Editing a minibinder against a bacterial acyl-CoA dehydrogenase-type domain

The binder covers a largely helical surface of a bacterial acyl-CoA dehydrogenase/oxidase N-terminal domain-containing protein, where arginines and serines lie alongside aromatic and aliphatic patches. The binder has 66 residues and meets this surface mainly through its first and third helices.

Target sequence: MSNLDILLFDDQLSEEELIIKSSAKDYCQSELMPRILEANRKEVFDKSVYKEMGKLGFLGAPIKGYGCAGTNYVSYGLIAREIERVDSSYRSAFSVQTSLAMHAIYKFGSEEQKDFYLPQMAEGSLIGCFGLTESDAGSDPASMKTNAIEKTMVIF

Starting binder: GNEELKEFLLDEALILKEVMKKFGIDTSEIEELLSVVENAEYVTEEHFDKFEEIIDEAIEYIIENN

Modelled complex:
Amino acid sequence: MSNLDILLFDDQLSEEELIIKSSAKDYCQSELMPRILEANRKEVFDKSVYKEMGKLGFLGAPIKGYGCAGTNYVSYGLIAREIERVDSSYRSAFSVQTSLAMHAIYKFGSEEQKDFYLPQMAEGSLIGCFGLTESDAGSDPASMKTNAIEKTMVIF
Amino acid sequence: GNEELKEFLLDEALILKEVMKKFGIDTSEIEELLSVVENAEYVTEEHFDKFEEIIDEAIEYIIENN
């Protein structure tokens, strides 16, 4: 005889994760949403949003050290989801900053690059993404990855 | 919970896929991950580990081919 109970698996959030979710929700609804509703968001990207997110510890959230919050992946996902509820373009920019630009520097950057870029990107003072390839006047093969990061990363 | 993490991973994977297309990177692995996650009853640590692997490979490609 078999009893098949279909248990609804409910993955509860920790106290810290709930606080992070609440903080992200409050910021996104009180500060981000009014900006999106007021302006043509697709043609005006408000860089001050990055500094505000940086003050809240959202940028580079899962990275350990360098002024980053060092959250688990659940917390990072909760922040991203609250941004997505407001605007997909700001969510994409948020994810590119953390998961791609800062991640690339953290994984492949020199210690000098990590110490210089990551704290400023975590603050939202520097914004990174990967740009289009441009022609380059020769590079030393021994330092190719380090130089390529700075040449492929668009900072603004 | 888990349902929200599944949607987060799907959205994050779609963002990575668009970046990969922009740089001419083969998207087969991220498309396979999207399909696997989309059909999964719940997301696991293995799904996130695979996603990070694909990110790392894409970043290395961009760095080495620019």
């Amino acid at each position: 005889m078999s009893n098949l109970d279909i248990l609804l698996f409910d993955d509860q959030l920790s106290e810290e994760e709930l606080i992070i979710k609440s903080s992200a929700k409050d910021y996104c609804q009180s500060e981000l949403m009014p900006r999106i509703l007021e302006a043509n968001r697709k043609e005006v990207f408000d860089k001050s949003v990055y500094k505000e997110m940086g003050k809240l510890g959202f940028l580079g959230a899962p990275i350990k050290g360098y002024g980053c919050a060092g959250t688990n992946y659940v917390s990072y996902g909760l922040i991203a989801r609250e941004i997505e509820r407001v605007d997909s373009s700001y969510r994409s920019a948020f994810s590119v900053q953390t998961s791609l630009a800062m991640h690339a520097i953290y994984k492949f950057g020199s210690e000098e690059q990590k110490d210089f870029y990551l704290p400023q990107m975590a603050e939202g003072s520097l914004i990174g993404c990967f740009g289009l390839t441009e022609s380059d006047a020769g590079s030393d093969p021994a330092s190719m990855k380090t130089n390529a990061i700075e040449k492929t990363m668009v900072i603004f | 919970g888990n349902e929200e993490l599944k949607e987060f991973l799907l959205d994050e994977a779609l963002i990575l896929k668009e970046v990969m297309k922009k740089f001419g990177i083969d998207t087969s692995e991220i498309e396979e991950l999207l399909s696997v996650v989309e059909n999964a009853e719940y997301v696991t640590e293995e799904h996130f580990d695979k996603f990070e692997e694909i990110i790392d490979e894409a970043i290395e490609y961009i760095i080495e081919n620019n």

Nothing here is measured experimentally: all structures and effects on binding are computational predictions. Every edit is to the binder, and each candidate is built from and compared with the running best, initially the starting design.

1. What do p.Glu12Leu, p.Phe48Ile and p.Glu60Val do together? Result: The combination is predicted to be strongly deleterious. In helix 1, Glu12 forms a salt bridge with target Arg91 and hydrogen bonds with target Ser95 and Ser99, which leucine cannot supply. In helix 3, Phe48 rests against target Tyr73 and Glu60 against target Phe108. The candidate cannot be placed reliably, so its contacts are unknown.

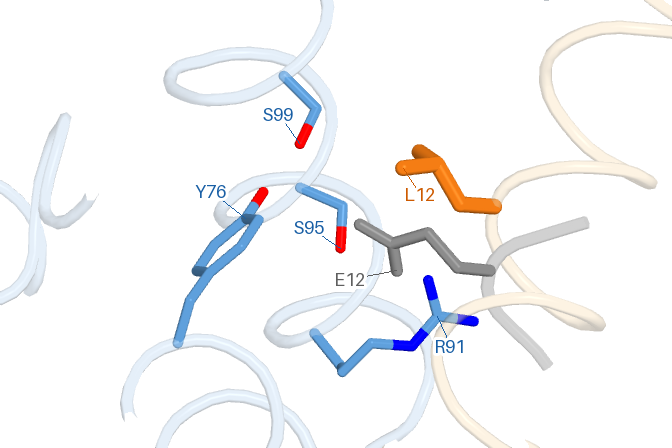
The p.Glu12Leu site with target Tyr76, Arg91, Ser95 and Ser99; close-ups show old side chains in gray, new ones in orange and target residues in blue. Throughout, dashed lines are the polar contacts of just the one model drawn; the description keeps to bonds found in a majority of the models.

2. How does a candidate with p.Phe8Tyr, p.Glu12Lys, p.Phe48Arg and p.Asp56His fare? Result: It is predicted to be strongly deleterious, with no dependable placement. Tyrosine adds a hydroxyl where Phe8 nestles among target Tyr73, Tyr76, Gly77 and Ala80. Lysine may repel target Arg91, arginine puts charge beside target Tyr73, and histidine gives up Asp56's salt bridge to target Lys107. Any could contribute.

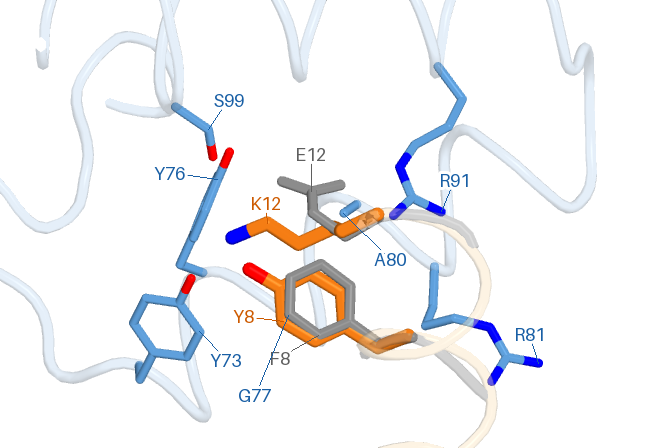
Edits p.Phe8Tyr and p.Glu12Lys, overlaid on the earlier design's pose, with target Tyr76, Ala80 and Arg91.

3. What follows from p.Glu12Gln, p.Phe23Trp, p.Glu60Gln and p.Glu64Lys? Result: These edits are predicted to be deleterious. Gln12 keeps both serine hydrogen bonds but, being uncharged, loses the salt bridge. Trp23, in helix 1, retains contact with target Gly131 but not Phe130. Gln60 still meets target Phe108, and position 64 has no lasting contact either way. Binder Ile55 gains packing with target Leu100, apparently too little to compensate.

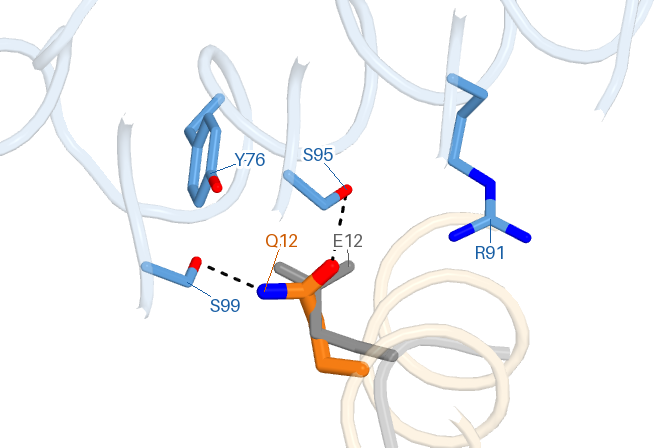
Edit p.Glu12Gln with target Tyr76, Arg91, Ser95 and Ser99.

4. What about p.Glu4Asn, p.Phe23Tyr and p.Glu60Gln? Result: This set is predicted to be deleterious. Near the start of helix 1, Glu4's salt bridge to target Arg85 and backbone hydrogen bond to target Arg81 give way to faint contacts. Tyr23 loses target Phe130, and Gln60 only grazes target Phe108. Loosening at several sites probably adds up.

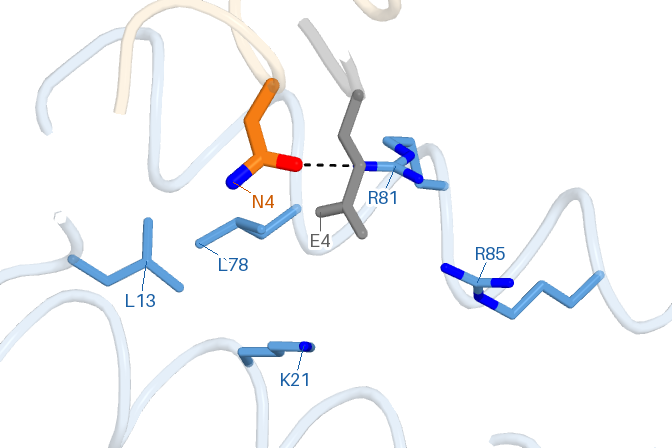
Edit p.Glu4Asn with target Leu13, Leu78, Arg81 and Arg85.

5. How do p.Asn2Asp, p.Glu12Ser, p.Phe48Leu and p.Ile55Val affect the design? Result: Their joint effect is predicted to be strongly deleterious, and the binding arrangement is uncertain. Serine is uncharged and probably too short to replace Glu12's network. Leu48 and Val55 shrink side chains facing target Tyr73 and Leu100, respectively, while Asp2 adds negative charge where asparagine brushes target Asp11.

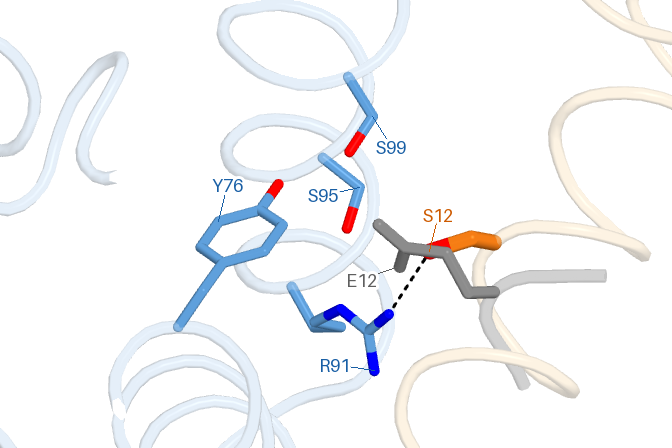
Edit p.Glu12Ser with target Tyr76, Arg91, Ser95 and Ser99.

6. What does p.Glu12Gln do alone? Result: The edit is predicted to be strongly deleterious, leaving no trustworthy placement. Glutamine has nearly glutamate's shape, so the charge pairing with target Arg91 appears to be important. The contacts do not explain why candidate 3, which includes this edit, suffers less.

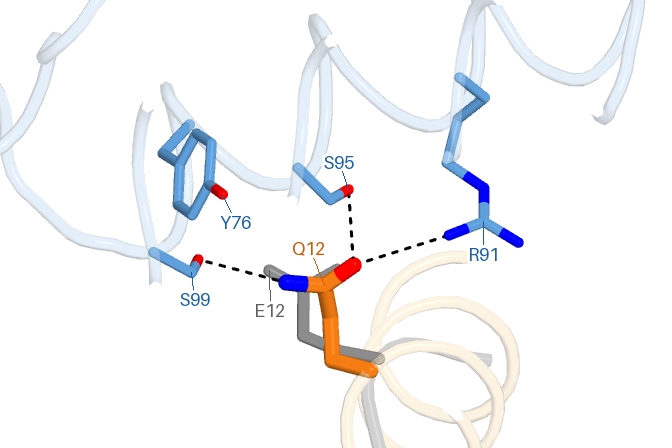
The single edit p.Glu12Gln with target Tyr76, Arg91, Ser95 and Ser99.

7. What comes of p.Glu4Asp, p.Glu7Leu and p.Asp49Glu? Result: The trio is predicted to be beneficial and becomes the running best. In helix 1, Leu7 keeps the packing against target Arg81 without the salt bridge; leucine may suit arginine's hydrocarbon stem, and it favors helices. Asp4 loses Glu4's polar links and merely skims that arginine. Position 49, in helix 3, stays out of steady contact. The contacts alone do not explain the gain.

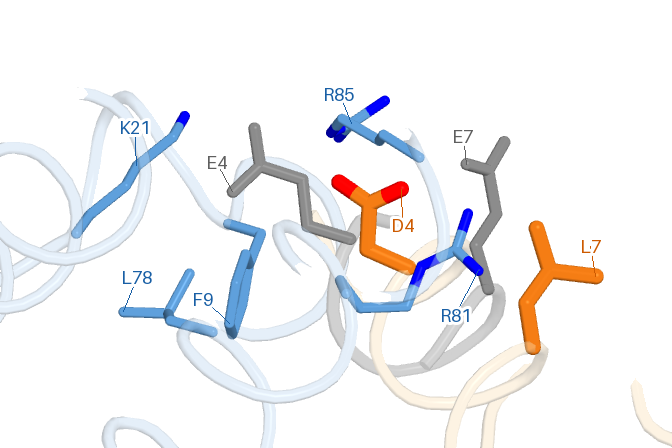
Edits p.Glu4Asp and p.Glu7Leu with target Leu78, Arg81 and Arg85.

8. Where do p.Asp4Asn, p.Asp11Glu, p.Glu12Arg and p.Phe23Tyr lead? Result: Together they are predicted to be strongly deleterious, and no reliable complex emerges. In the running best, Glu12 also hydrogen-bonds to target Tyr76. Arginine would bring a bulky positive group to this site beside target Arg91, a plausible cause. Lengthening binder Asp11, which pairs with target Arg81 and Arg91, could also interfere.

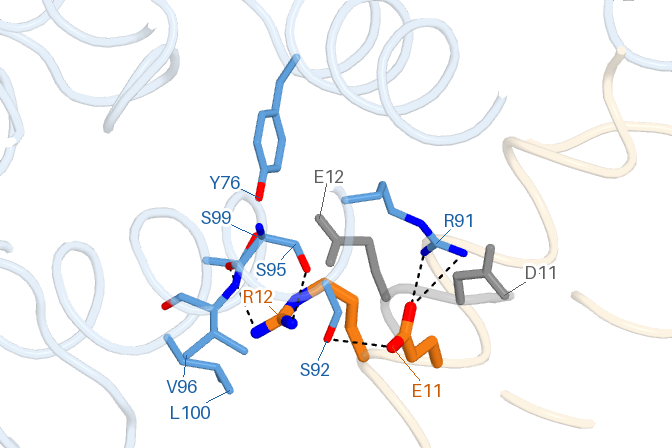
Edits p.Glu12Arg and p.Asp11Glu with target Tyr76, Arg91, Ser95 and Ser99.

9. What is the effect of p.Gly1Ser, p.Glu31Asp and p.Glu60Lys? Result: It is predicted to be neutral, so the running best stays. Terminal Ser1 lies against target Asp10, which glycine only brushes, and position 31 in helix 2 has no steady target contact. Lys60 meets target Phe108 as glutamate does, suggesting that this contact needs no particular charge. Binder Glu52 gains a salt bridge to target Lys107 without a net benefit.

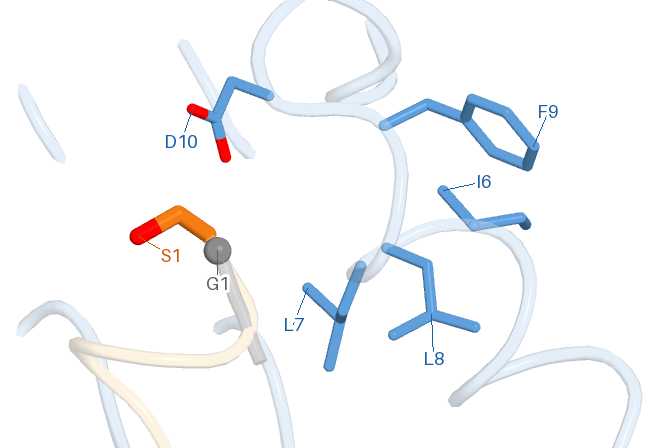
Edit p.Gly1Ser with target Phe9 and Asp10.

10. How do p.Asp4Asn, p.Glu12Asp and p.Leu16Ser play out? Result: The candidate is predicted to be strongly deleterious. Asp12 keeps the salt bridge and serine bonds but loses the hydrogen bond to target Tyr76, perhaps for lack of reach. Asn4 and Ser16 make the same faint contacts as their predecessors, with target Arg81 and Leu100 respectively, though serine may destabilize helix 1.

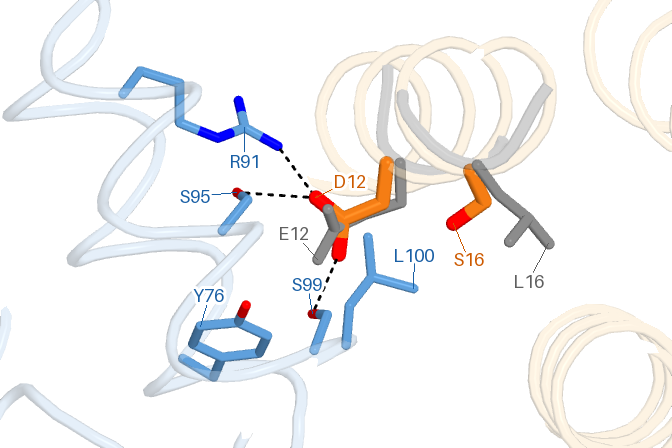
Edits p.Glu12Asp and p.Leu16Ser with target Tyr76, Arg91, Ser95, Ser99 and Leu100.

11. What happens with p.Phe8Leu, p.Glu12Asn, p.Phe48Leu and p.Asp56Glu? Result: These four are predicted to be strongly deleterious, with the binder's position unresolved. Two aromatic rings disappear from the surface around target Tyr73 and Tyr76, and Asn12 lacks both charge and length. Glu56 retains its charge but might overshoot target His103 and Lys107, aspartate's partners.

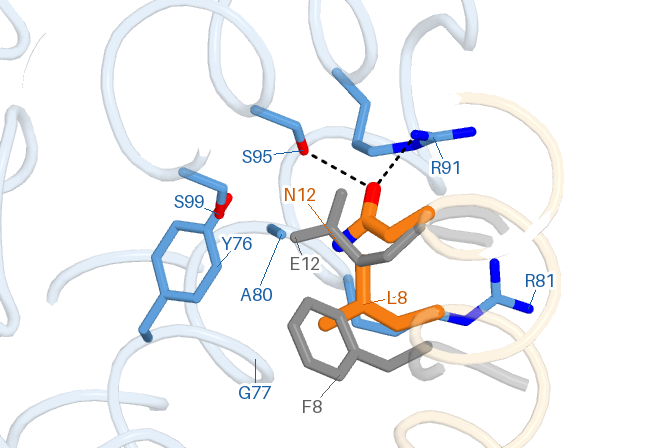
Edits p.Phe8Leu and p.Glu12Asn with target Tyr76, Gly77, Ala80 and Arg91.

12. What do p.Leu7Ala, p.Phe48Ile, p.Asp56Tyr and p.Ile59Pro bring? Result: The outcome is predicted to be strongly deleterious, without a credible docked structure. Ile59 sits against target Ala104, Phe108 and Phe130, and proline probably distorts helix 3 there. Tyr56 cannot form the salt bridge to target Lys107, while Ala7 and Ile48 offer less surface to target Arg81 and Tyr73.

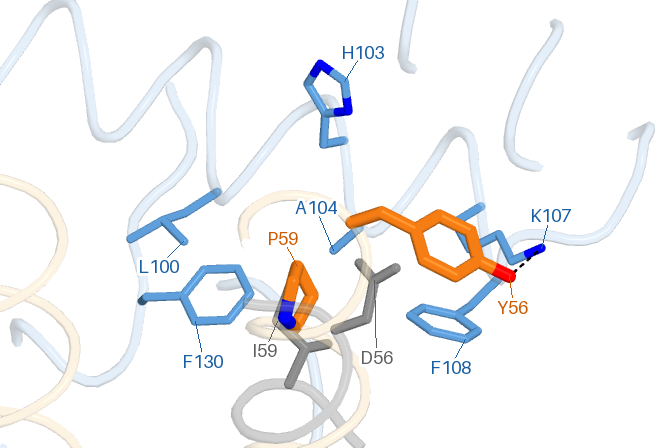
Edits p.Ile59Pro and p.Asp56Tyr with target His103, Ala104, Lys107, Phe108 and Phe130.

13. How does the design respond to p.Asn2Gly, p.Leu7Met and p.Glu60Gln? Result: The change is predicted to be deleterious. Met7 preserves packing with target Arg81, position 2 remains marginal, and binder Asp4 gains a salt bridge to target Arg85. Gln60, however, draws back from target Phe108. That weakening, or glycine's flexibility at the start of helix 1, may account for the decline.

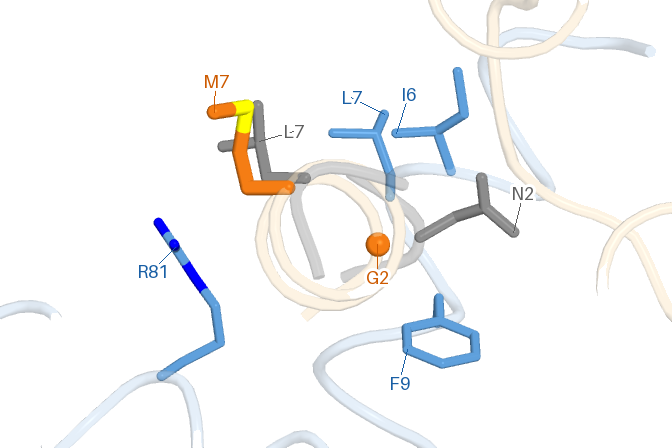
Edits p.Asn2Gly and p.Leu7Met with target Phe9 and Arg81.

14. What results from p.Asp4Glu, p.Leu7Glu and p.Glu60Leu? Result: This combination is predicted to be strongly deleterious. Glu4 lies against target Leu78, Glu7 recovers its salt bridge to target Arg81, and Leu60 maintains contact with target Phe108, so the contacts leave the drop unexplained. Two edits undo changes from candidate 7, but their effect cannot be separated from that of Leu60.

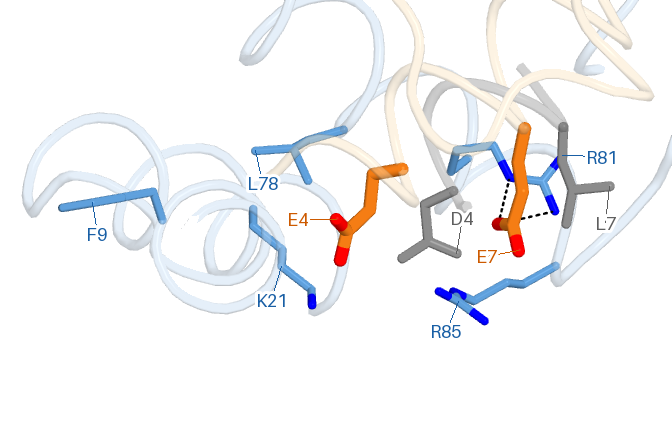
Edits p.Asp4Glu and p.Leu7Glu with target Leu78, Arg81 and Arg85.

15. What does p.Phe48Met do alone? Result: It is predicted to be beneficial and is carried into the new running best. Methionine keeps the contact with target Tyr73, which binder Leu5 now also reaches. Binder Glu52 pairs with target Lys107, while binder Phe8 loses target Arg81. A flexible, unbranched side chain may let the helices settle better around the tyrosine. Earlier replacements at 48 all come with other edits, so their own effects are unknown.

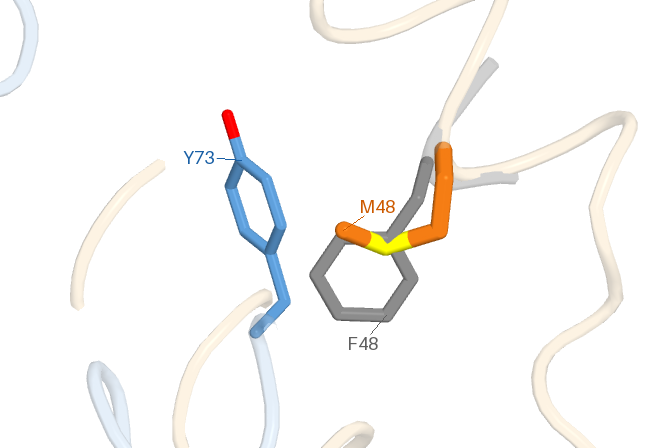
Edit p.Phe48Met with target Tyr73.

16. What about p.Asp4Leu, p.Glu12His, p.Ile59Tyr and p.Glu60Ile? Result: The group is predicted to be strongly deleterious, and its placement is unreliable. Histidine removes the negative charge facing target Arg91, and tyrosine may crowd the hydrophobic site that Ile59 fills. Leu4 and Ile60 replace acids lying against target Leu78 and Phe108, with unknown individual effects.

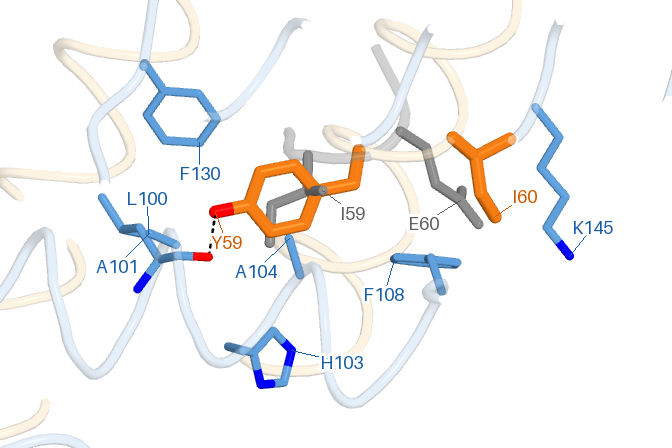
Edits p.Ile59Tyr and p.Glu60Ile with target Leu100, Ala104, Phe108 and Phe130.

17. How do p.Asp11Gly, p.Val36Ile, p.Glu45Asp and p.Ile63Leu fare? Result: They are predicted to be beneficial, and all four enter the running best. Late in helix 3, Leu63 keeps isoleucine's contacts with target Ala148 and Ile149 and adds Phe108, possibly filling this hydrophobic patch better. Gly11 surrenders salt bridges to target Arg81 and Arg91, which thus appear dispensable here. Positions 36 and 45, in helices 2 and 3, make no steady target contact. No single edit can be credited.

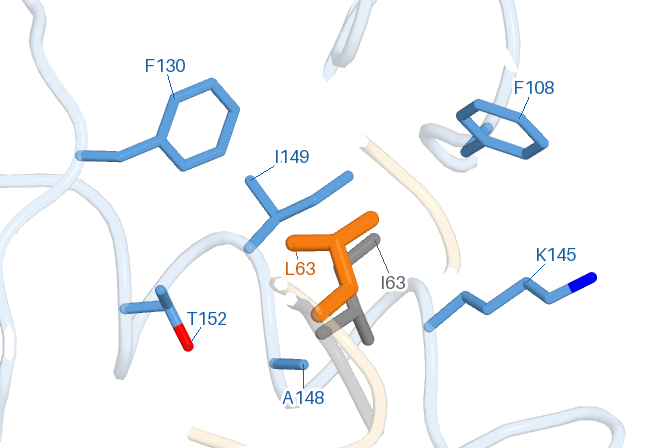
Edit p.Ile63Leu with target Phe108, Ala148 and Ile149.

18. What follows from p.Glu3Lys, p.Glu12Asp, p.Glu52Gln and p.Glu60Leu? Result: The set is predicted to be strongly deleterious. Asp12 again loses target Tyr76, and binder Ile15 slips off target Arg91. Gln52 trades contacts with target His103 and Lys107 for a hydrogen bond to target Tyr73. Leu60 stays against target Phe108. New contacts, from Lys3 to target Met1 and Phe9 and from binder Asn66 to target Thr133, apparently cannot offset the losses.

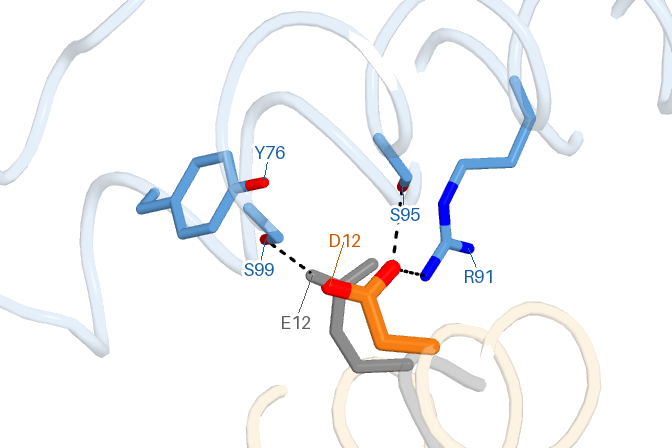
Edit p.Glu12Asp with target Tyr76, Arg91, Ser95 and Ser99.

The overall best is candidate 17, which also carries the edits of candidates 7 and 15. It is predicted to be far better than the starting design, and its interface is modelled with confidence.

Final binder: GNEDLKLFLLGEALILKEVMKKFGIDTSEIEELLSIVENAEYVTDEHMEKFEEIIDEAIEYILENN

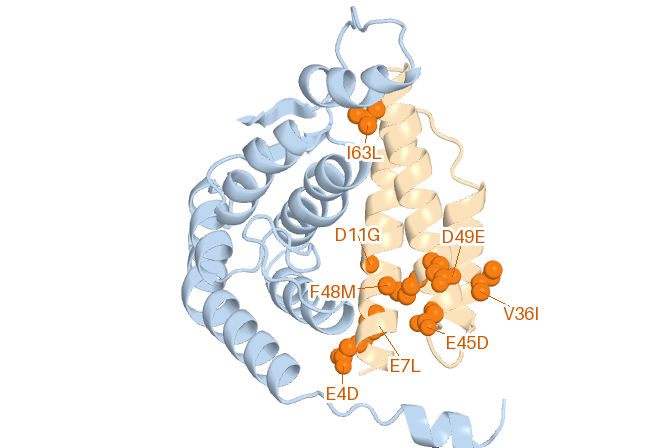
The whole final complex, with the target in pale blue, the binder in pale orange and side chains that differ from the start as orange spheres.

What does this target want from a binder? The predictions most clearly favor glutamate at binder position 12, with the charge to pair with target Arg91 and the length to reach target Tyr76, Ser95 and Ser99. Every candidate replacing it fares worse, although only glutamine is tested alone.

Around it, the predictions favor hydrophobic packing: binder Phe8 against target Tyr73, Tyr76, Gly77 and Ala80, Met48 against target Tyr73, and Phe23 against target Phe130. Binder Ile59 and Leu63 cover target Phe108 and its neighbors, while Glu52 and Asp56 supply acids for target His103 and Lys107. Among these, only Met48 is supported by an isolated edit; leucines at 7 and 63 arrive in favorable combinations.

The predictions argue against neutral, positive or shorter residues at 12 and, more tentatively, against proline or tyrosine at 59, larger rings at 23, and glutamine or aliphatic residues at 60. Salt bridges are not equally valuable: the best design does without the original ones at binder positions 4, 7 and 11.